Side-chain changes in a minibinder against a Parabacteroides RelE/ParE toxin

A tryptophan, the only one in its chain, marked the site studied on a type II toxin-antitoxin system RelE/ParE family toxin from Parabacteroides. It lay on a helix, near methionine and leucine side chains and upstream of an isoleucine-rich loop. All structures and binding outcomes described here were computed, and none was measured.

Target sequence: MKEKDIVLLRRIVHTEEYDRFYSLLTPGAQKKIDWSLMLIESIQILSAKIVKKLVNTSFYELRVSQDNEYRIILFAIDKTNLLEAEKVLLLNGFVKKSTKDYKREIKKAEKLLNDYIDGNNK

Starting binder, 69 residues: EDELERIRRAVRERFRRRLSSSAADKSDLKDWLDFLKDALKDSKNPQDYEILKALIEFFKDFAKDEKRK

This is the structural model for those sequences.
Amino acid sequence: MKEKDIVLLRRIVHTEEYDRFYSLLTPGAQKKIDWSLMLIESIQILSAKIVKKLVNTSFYELRVSQDNEYRIILFAIDKTNLLEAEKVLLLNGFVKKSTKDYKREIKKAEKLLNDYIDGNNK
Amino acid sequence: EDELERIRRAVRERFRRRLSSSAADKSDLKDWLDFLKDALKDSKNPQDYEILKALIEFFKDFAKDEKRK
């Protein structure tokens, strides 16, 4: 009865922007992202090595190191925090090359989130 | 047991296409297993502990299958 709940704590929803980013990655990067997403779906407490809260935002970043430093911006849809979340939205991904990239990508994530909310309100 | 086998099967089915696409890098699997073991040691939730054990066993089995072939 509760075995389904043990397998998946969180459901992951993709945006088209995330899917496009993911499709351009090397197979190695794709695998590490998939493994990290498996943890996000499966365990309650996520290491800061994998996921960190972005200070002064409502977002989290998934951190993956492979051939580049990849970042994927996440939003907890159903709760105010990722720890308690059961539904997580993947917004945009990028290769971290400069700290200025964060400000632009966070603004993009805000737009993507607003678009998602508007689409689901219909 | 049944819960671990369900988790192992669900993980395998979800990632089968991506994990079985030609080559898993052995060093990536080792690094990932080491990370999972660290997460297991830091586990403060009995449910997380069981799930992490199942994931470790899954990746060990996956690594053996890659090595065997």

In the starting model, binder Leu19, Asp28, Leu29, Trp32 and Phe59, drawn from all three helices, surrounded target Trp35. The binder's first helix also reached target Ile6 and Val7, while binder Asp48 hydrogen-bonded to the target backbone at Gln44 and Ile45. Every change was made to the binder, and each mutant was built from and compared with the best design so far, termed the baseline.

(1) F15W was predicted to be tolerated. Binder Phe15, in the first helix, had rested on target Met38, and the larger indole reached target Trp35 as well. Binder Asp28 lost its own contact with Trp35, so gain and loss may have cancelled. The baseline was kept.

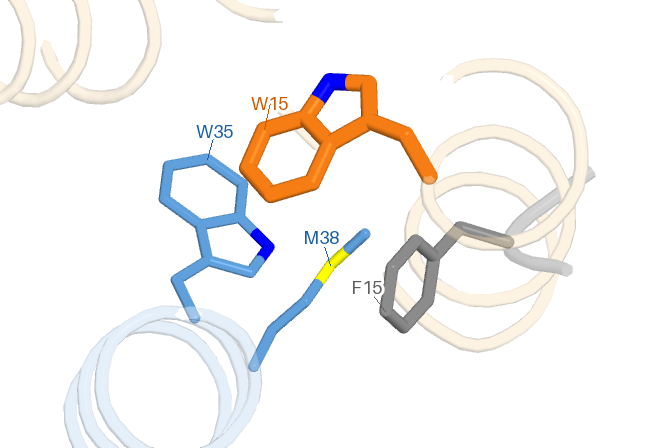
F15W beside target Trp35 and Met38, with the old binder laid onto the new pose (old side chain gray, new side chain orange, target residues blue). The close-ups each come from a single predicted structure, whose polar contacts are dashed; the text counts only contacts that most of the models share.

(2) L19A came out level in the prediction and was not retained. Shortening this first-helix leucine removed its contact with target Trp35, which binder Asp28 also left, while binder Arg14 gained target Met38. The other residues around the tryptophan apparently covered it well enough.

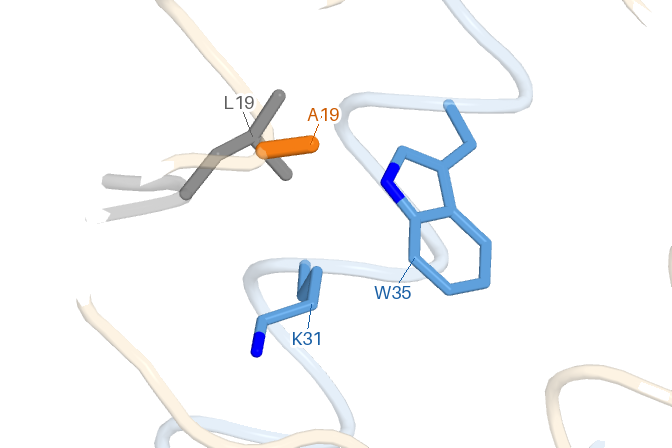
L19A, shown with target Lys31 and Trp35.

(3) A39L outperformed the baseline in silico by a wide margin and replaced it. Binder Ala39, in the second helix, had made no stable contact, whereas leucine reached target Ile50. Burying this nonpolar loop residue probably explained the gain. Elsewhere, binder Ser22 and Trp32 acquired target Lys31 and Ser36, respectively, while binder Asp28 and Phe35 parted from target Trp35 and Leu39.

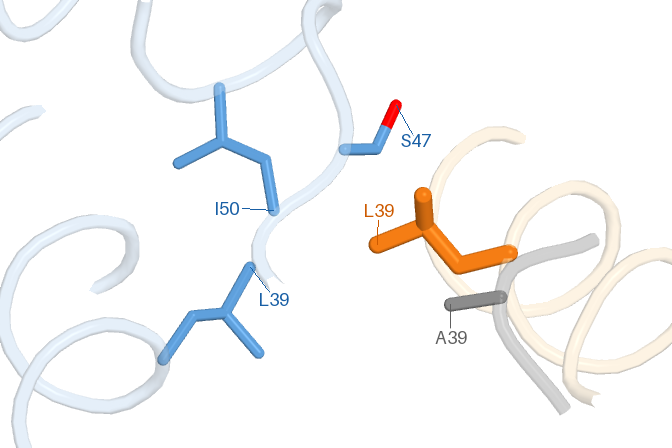
A39L, shown with target Leu39, Ser47 and Ile50.

(4) I51T was about equal by the score, and the baseline stood. Threonine, β-branched like isoleucine, preserved this third-helix position's contacts with target Ser42 and Ile43. The pose shifted, however, and the binder gave up a contact with target Val7 and hydrogen bonds to target Lys31, at no evident cost.

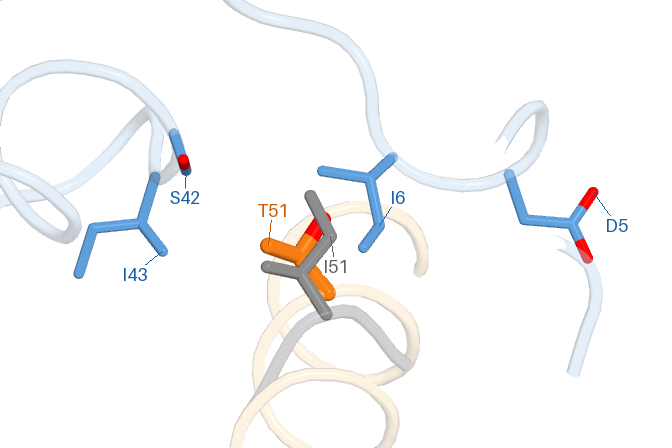
I51T among target Asp5, Ile6, Ser42 and Ile43.

(5) R14E with D28I was predicted to be neutral, and neither was kept. Binder Arg14 had only grazed target Leu8 and Glu41, and glutamate held no contact. In the second helix, Ile28 exchanged the aspartate's hydrogen bond to target Gln66 for packing against target Gly28, Lys32, Trp35 and Gln66. Broader packing thus brought no net benefit in this pairing.

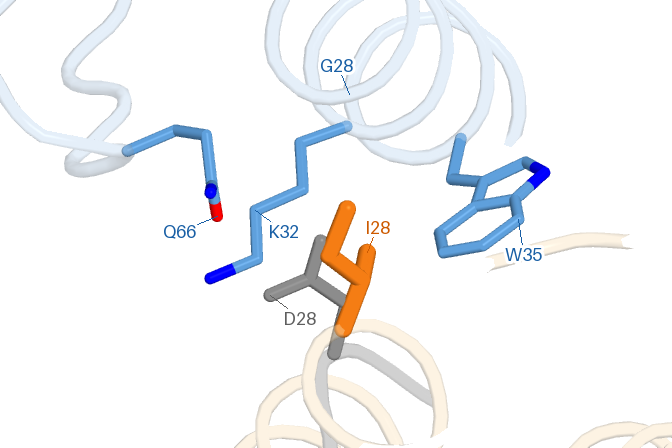
D28I, shown with target Gly28, Lys32, Trp35 and Gln66.

(6) L36F was predicted to be severely damaging and was discarded. Binder Leu36, in the second helix, had lain against target Leu39, but the mutant could not be placed reliably on the target. The rigid ring may have been too bulky for the interface or for the binder's own core.

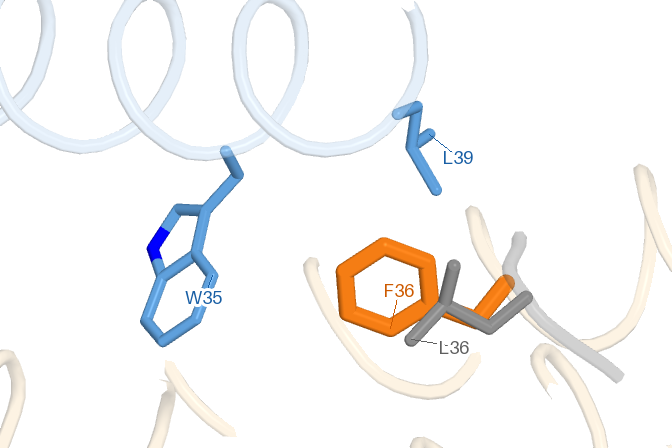
L36F near target Trp35 and Leu39.

(7) D28Q with L52Y came out ahead in the prediction and became the baseline. The longer, uncharged Gln28 kept the hydrogen bond to target Gln66, added one to the backbone of target Gly28 and leaned on target Trp35. In the third helix, Leu52 had scarcely met target Leu39, whereas Tyr52 settled against target Ile43. Binder Ser22 and Ala23 lost their bonds to target Lys31. Either change, or both, could have supplied the gain.

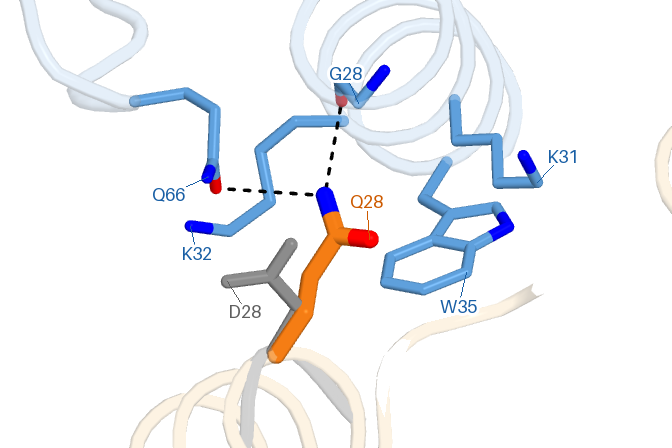
D28Q among target Gly28, Lys31, Lys32, Trp35 and Gln66.

(8) F15N with Q47N roughly matched the baseline in silico and was set aside. The small, polar Asn15 retained little of the phenylalanine's packing on target Met38, and shortening binder Gln47 removed a hydrogen bond to the backbone of target Ile6. Neither interaction seemed essential, although renewed contact between binder Leu36 and target Leu39 may have compensated.

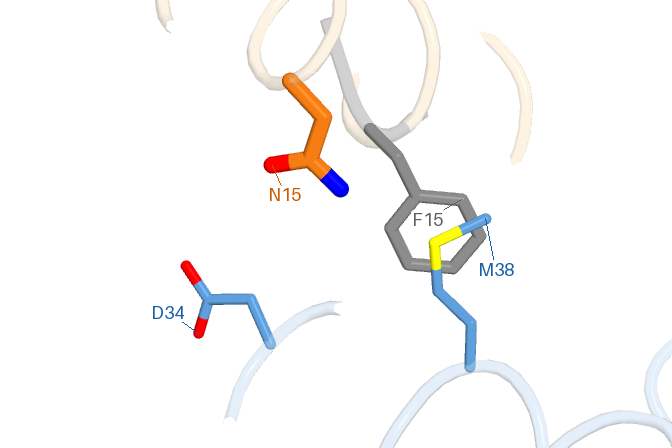
F15N beside target Asp34 and Met38, with the old binder laid onto the new pose.

(9) W32F was predicted to be tolerated, leaving the baseline in place. Binder Trp32 had spanned target Lys32, Trp35 and Leu39, whereas phenylalanine touched Trp35 alone. An aromatic ring against the target tryptophan appeared sufficient at this second-helix position.

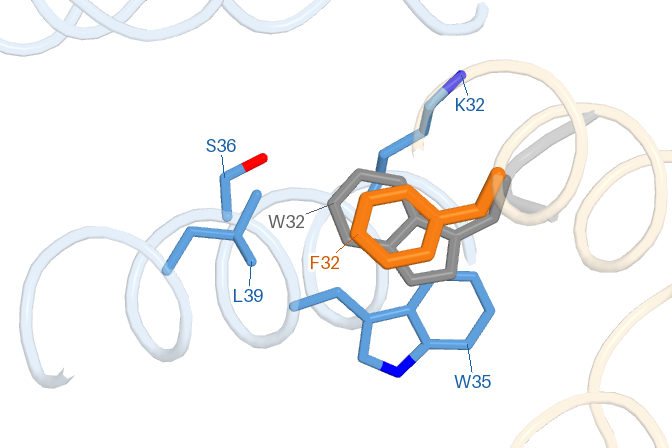
W32F, shown with target Lys32, Trp35, Ser36 and Leu39.

(10) L19N with D48E underperformed in silico and was dropped. Asn19 only skimmed target Trp35, where leucine had packed. Binder Asp48, in the third helix, had bonded to the target backbone at Gln44 and Ile45, but Glu48 kept only the latter bond. The extra methylene may have misplaced the carboxylate, though the loss could not be assigned to one change.

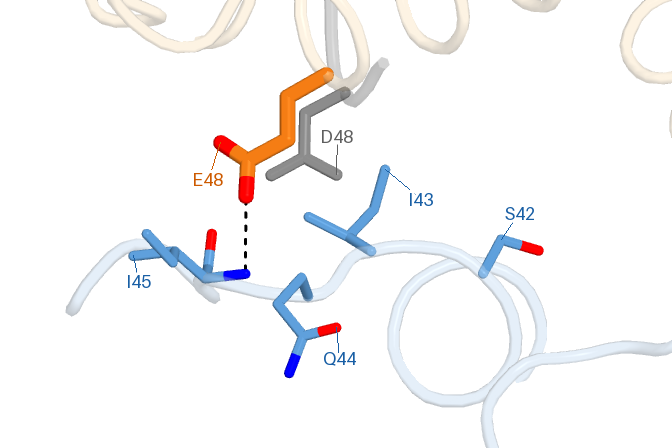
D48E beside target Ser42, Ile43, Gln44 and Ile45.

(11) F35V with K44E was expected to leave affinity about unchanged and was not adopted. Valine, presumably too short, lost the contacts that binder Phe35 had made with target Lys49 and Ile50. Binder loop position 44 had no stable partner with either charge. Binder Leu39 may have covered target Ile50 adequately without the ring.

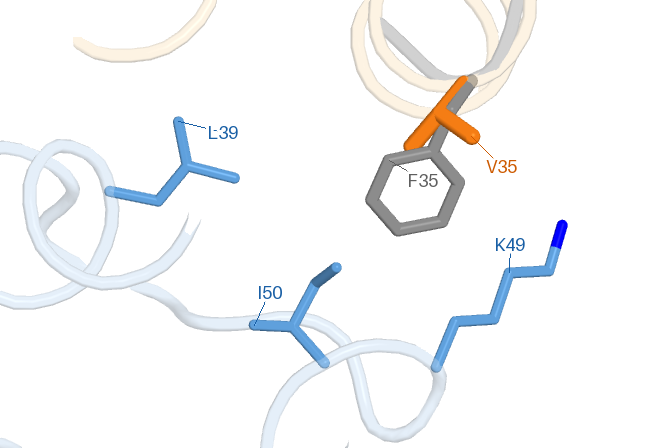
F35V, shown with target Leu39, Lys49 and Ile50.

(12) R18V with D48L was far inferior by the score and was rejected. Binder Arg18, in the first helix, had lain along target Met38 and formed a salt bridge with target Glu41, while binder Asp48 had bonded to the target loop's backbone. Hydrocarbon side chains can supply neither polar interaction, which may explain why no reliable pose emerged.

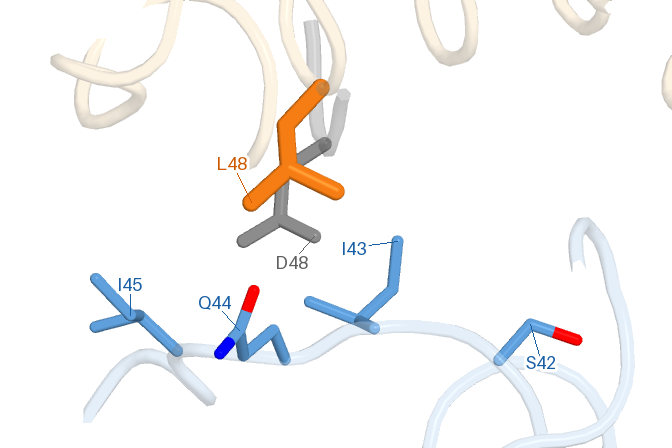
D48L beside target Ser42, Ile43, Gln44 and Ile45, with the mutant laid onto the earlier design's pose.

(13) Q28S with D48V came out far behind in the prediction, and the baseline stood. Ser28 kept only the hydrogen bond to target Gln66, and Val48 touched target Ile43 without bonding to the backbone. Every mutant lacking binder Asp48 had now fallen behind, which implicated that residue, although each carried a second change.

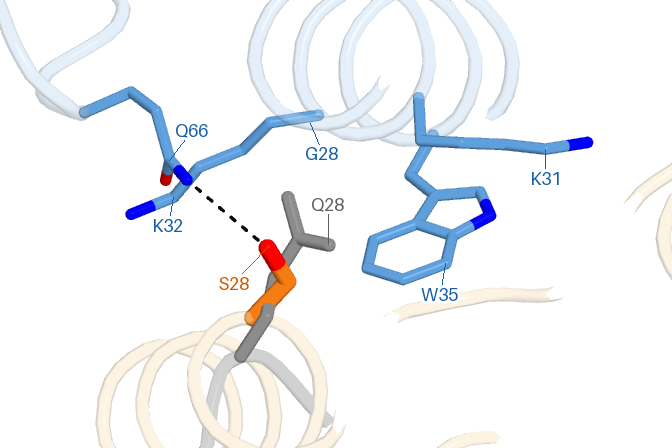
Q28S among target Gly28, Lys31, Lys32, Trp35 and Gln66.

(14) E3L was expected to enhance affinity and was carried forward. Binder Glu3 had brushed target Ile6, and leucine made no lasting contact, so its own contacts did not explain the result. An indirect effect through the first helix was possible, since binder Ala10 gained target Lys4, and binder Ser22 and Ala23 recovered their hydrogen bonds to target Lys31.

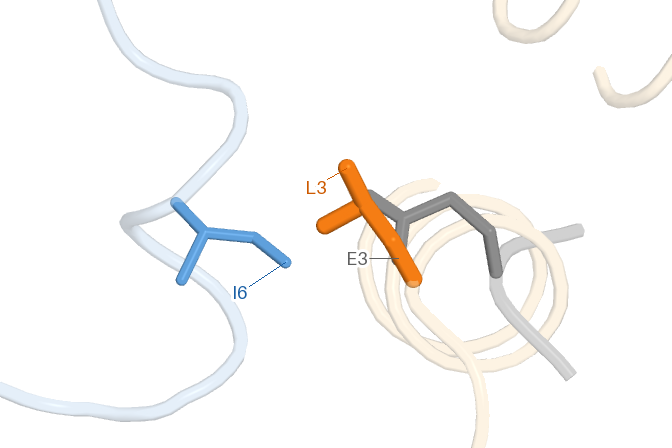
E3L, shown with target Ile6.

(15) R6Y was expected to reduce affinity and was discarded. Binder Arg6, in the first helix, had formed a salt bridge with target Glu3. Tyrosine instead hydrogen-bonded to target Asp5 and lay on target Ile6, while binder Ala10 and Ile51 lost target Lys4 and Val7, respectively. The new contacts apparently did not repay the lost charge pair and packing.

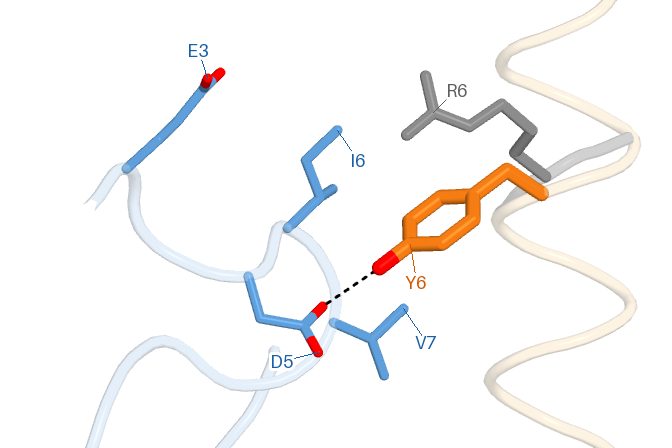
R6Y among target Glu3, Asp5, Ile6 and Val7.

(16) A10G with Q28R was inferior by the score and was not kept. Binder Ala10 had nestled among target Lys4, Ile6 and Val7, whereas glycine, which also tends to weaken helices, hardly reached Val7. Arg28 touched target Gln66 but lacked the glutamine's hydrogen bonds, and binder Arg6 lost its salt bridge. Either change could have been responsible.

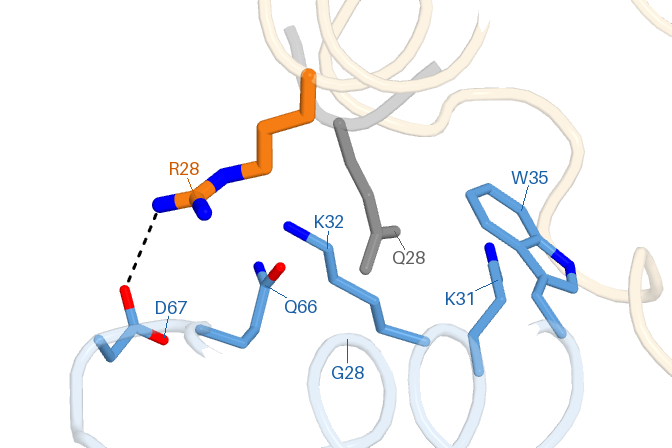
Q28R, shown with target Gly28, Lys31, Lys32, Trp35, Gln66 and Asp67.

(17) R14Y performed much like the baseline in silico and did not replace it. Binder Arg14 had packed against target Lys4, Val7 and Leu8 and paired with target Asp5, while lying near the like charge of Lys4. Tyrosine kept Lys4 and Leu8 and hydrogen-bonded to target Glu41. That bond and the relief of repulsion may have offset the lost salt bridge.

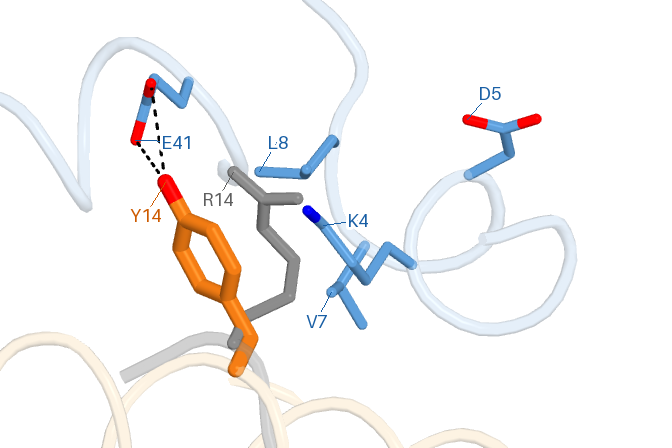
R14Y among target Lys4, Asp5, Val7, Leu8 and Glu41.

(18) D38E made little difference to the prediction and was not retained. The longer acid, on the second helix, formed a salt bridge with target Lys49, which aspartate had scarcely reached, but binder Leu39 lost its contact with that lysine. Surface salt bridges often yield little, because water competes for both charges.

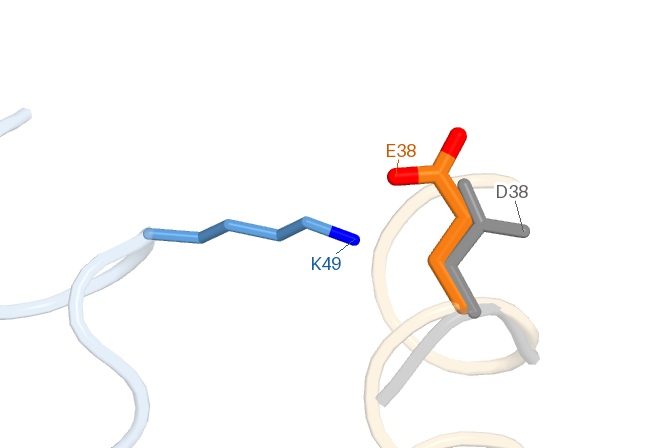
D38E beside target Lys49.

(19) K44T was predicted to be tolerated, and the baseline remained. Neither lysine nor threonine engaged the target from this binder loop, consistent with the neutral outcome of the mutant that carried glutamate there.

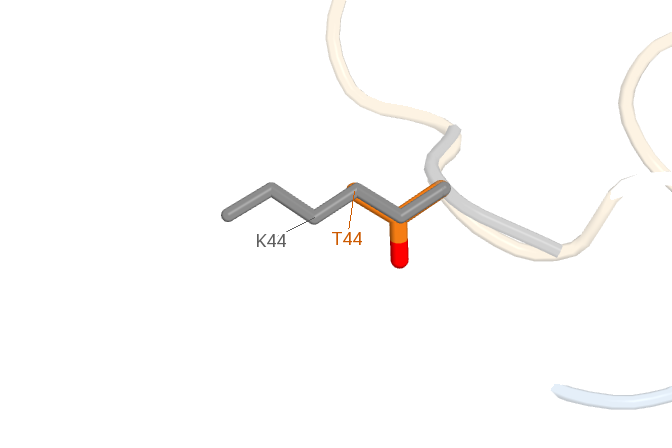
K44T, with no target residue close enough to be drawn.

The best design overall was mutant 14, which combined E3L, D28Q, A39L and L52Y. It far outperformed the starting binder in silico, and its interface was predicted with confidence.

Final sequence: EDLLERIRRAVRERFRRRLSSSAADKSQLKDWLDFLKDLLKDSKNPQDYEIYKALIEFFKDFAKDEKRK

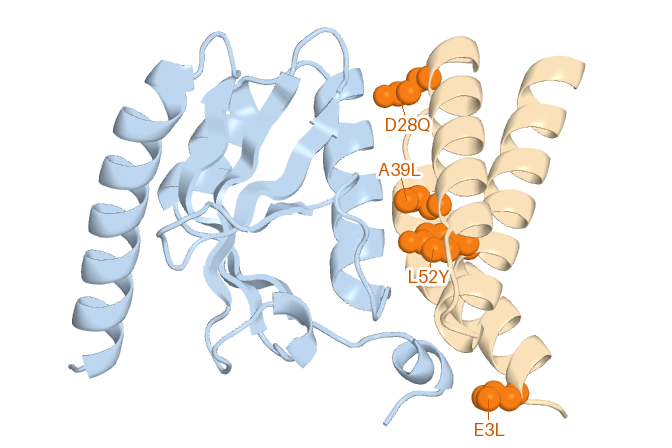
The whole final complex, with the target pale blue, the binder pale orange and the side chains that differ from the start as orange spheres.

Taken together, the predictions favored nonpolar cover of the target's tryptophan helix and the following loop, bordered by well-placed polar groups. The clearest gain came from leucine at binder position 39, against target Ile50. Target Trp35 was enclosed by binder residues including Leu29, Phe59 and an aromatic at position 32, where tryptophan or phenylalanine served. Binder Gln28, bonded to target Gly28 and Gln66, and binder Tyr52, on target Ile43, were favored as a pair, and binder Leu3 helped without direct contact. Among charged residues, the predictions supported binder Arg6 opposite target Glu3 and, from paired changes only, the short carboxylate of binder Asp48 against the target loop's backbone.

On the binder, the predictions disfavored phenylalanine in place of Leu36, tyrosine in place of Arg6, and glycine at position 10 combined with arginine at 28. They also disfavored every pairing that replaced Asp48, especially those that made it nonpolar while removing Arg18 or Gln28. Binder positions 14, 15, 35, 38, 44, 47 and 51 accepted the changes tried, and an added contact alone did not ensure higher predicted affinity.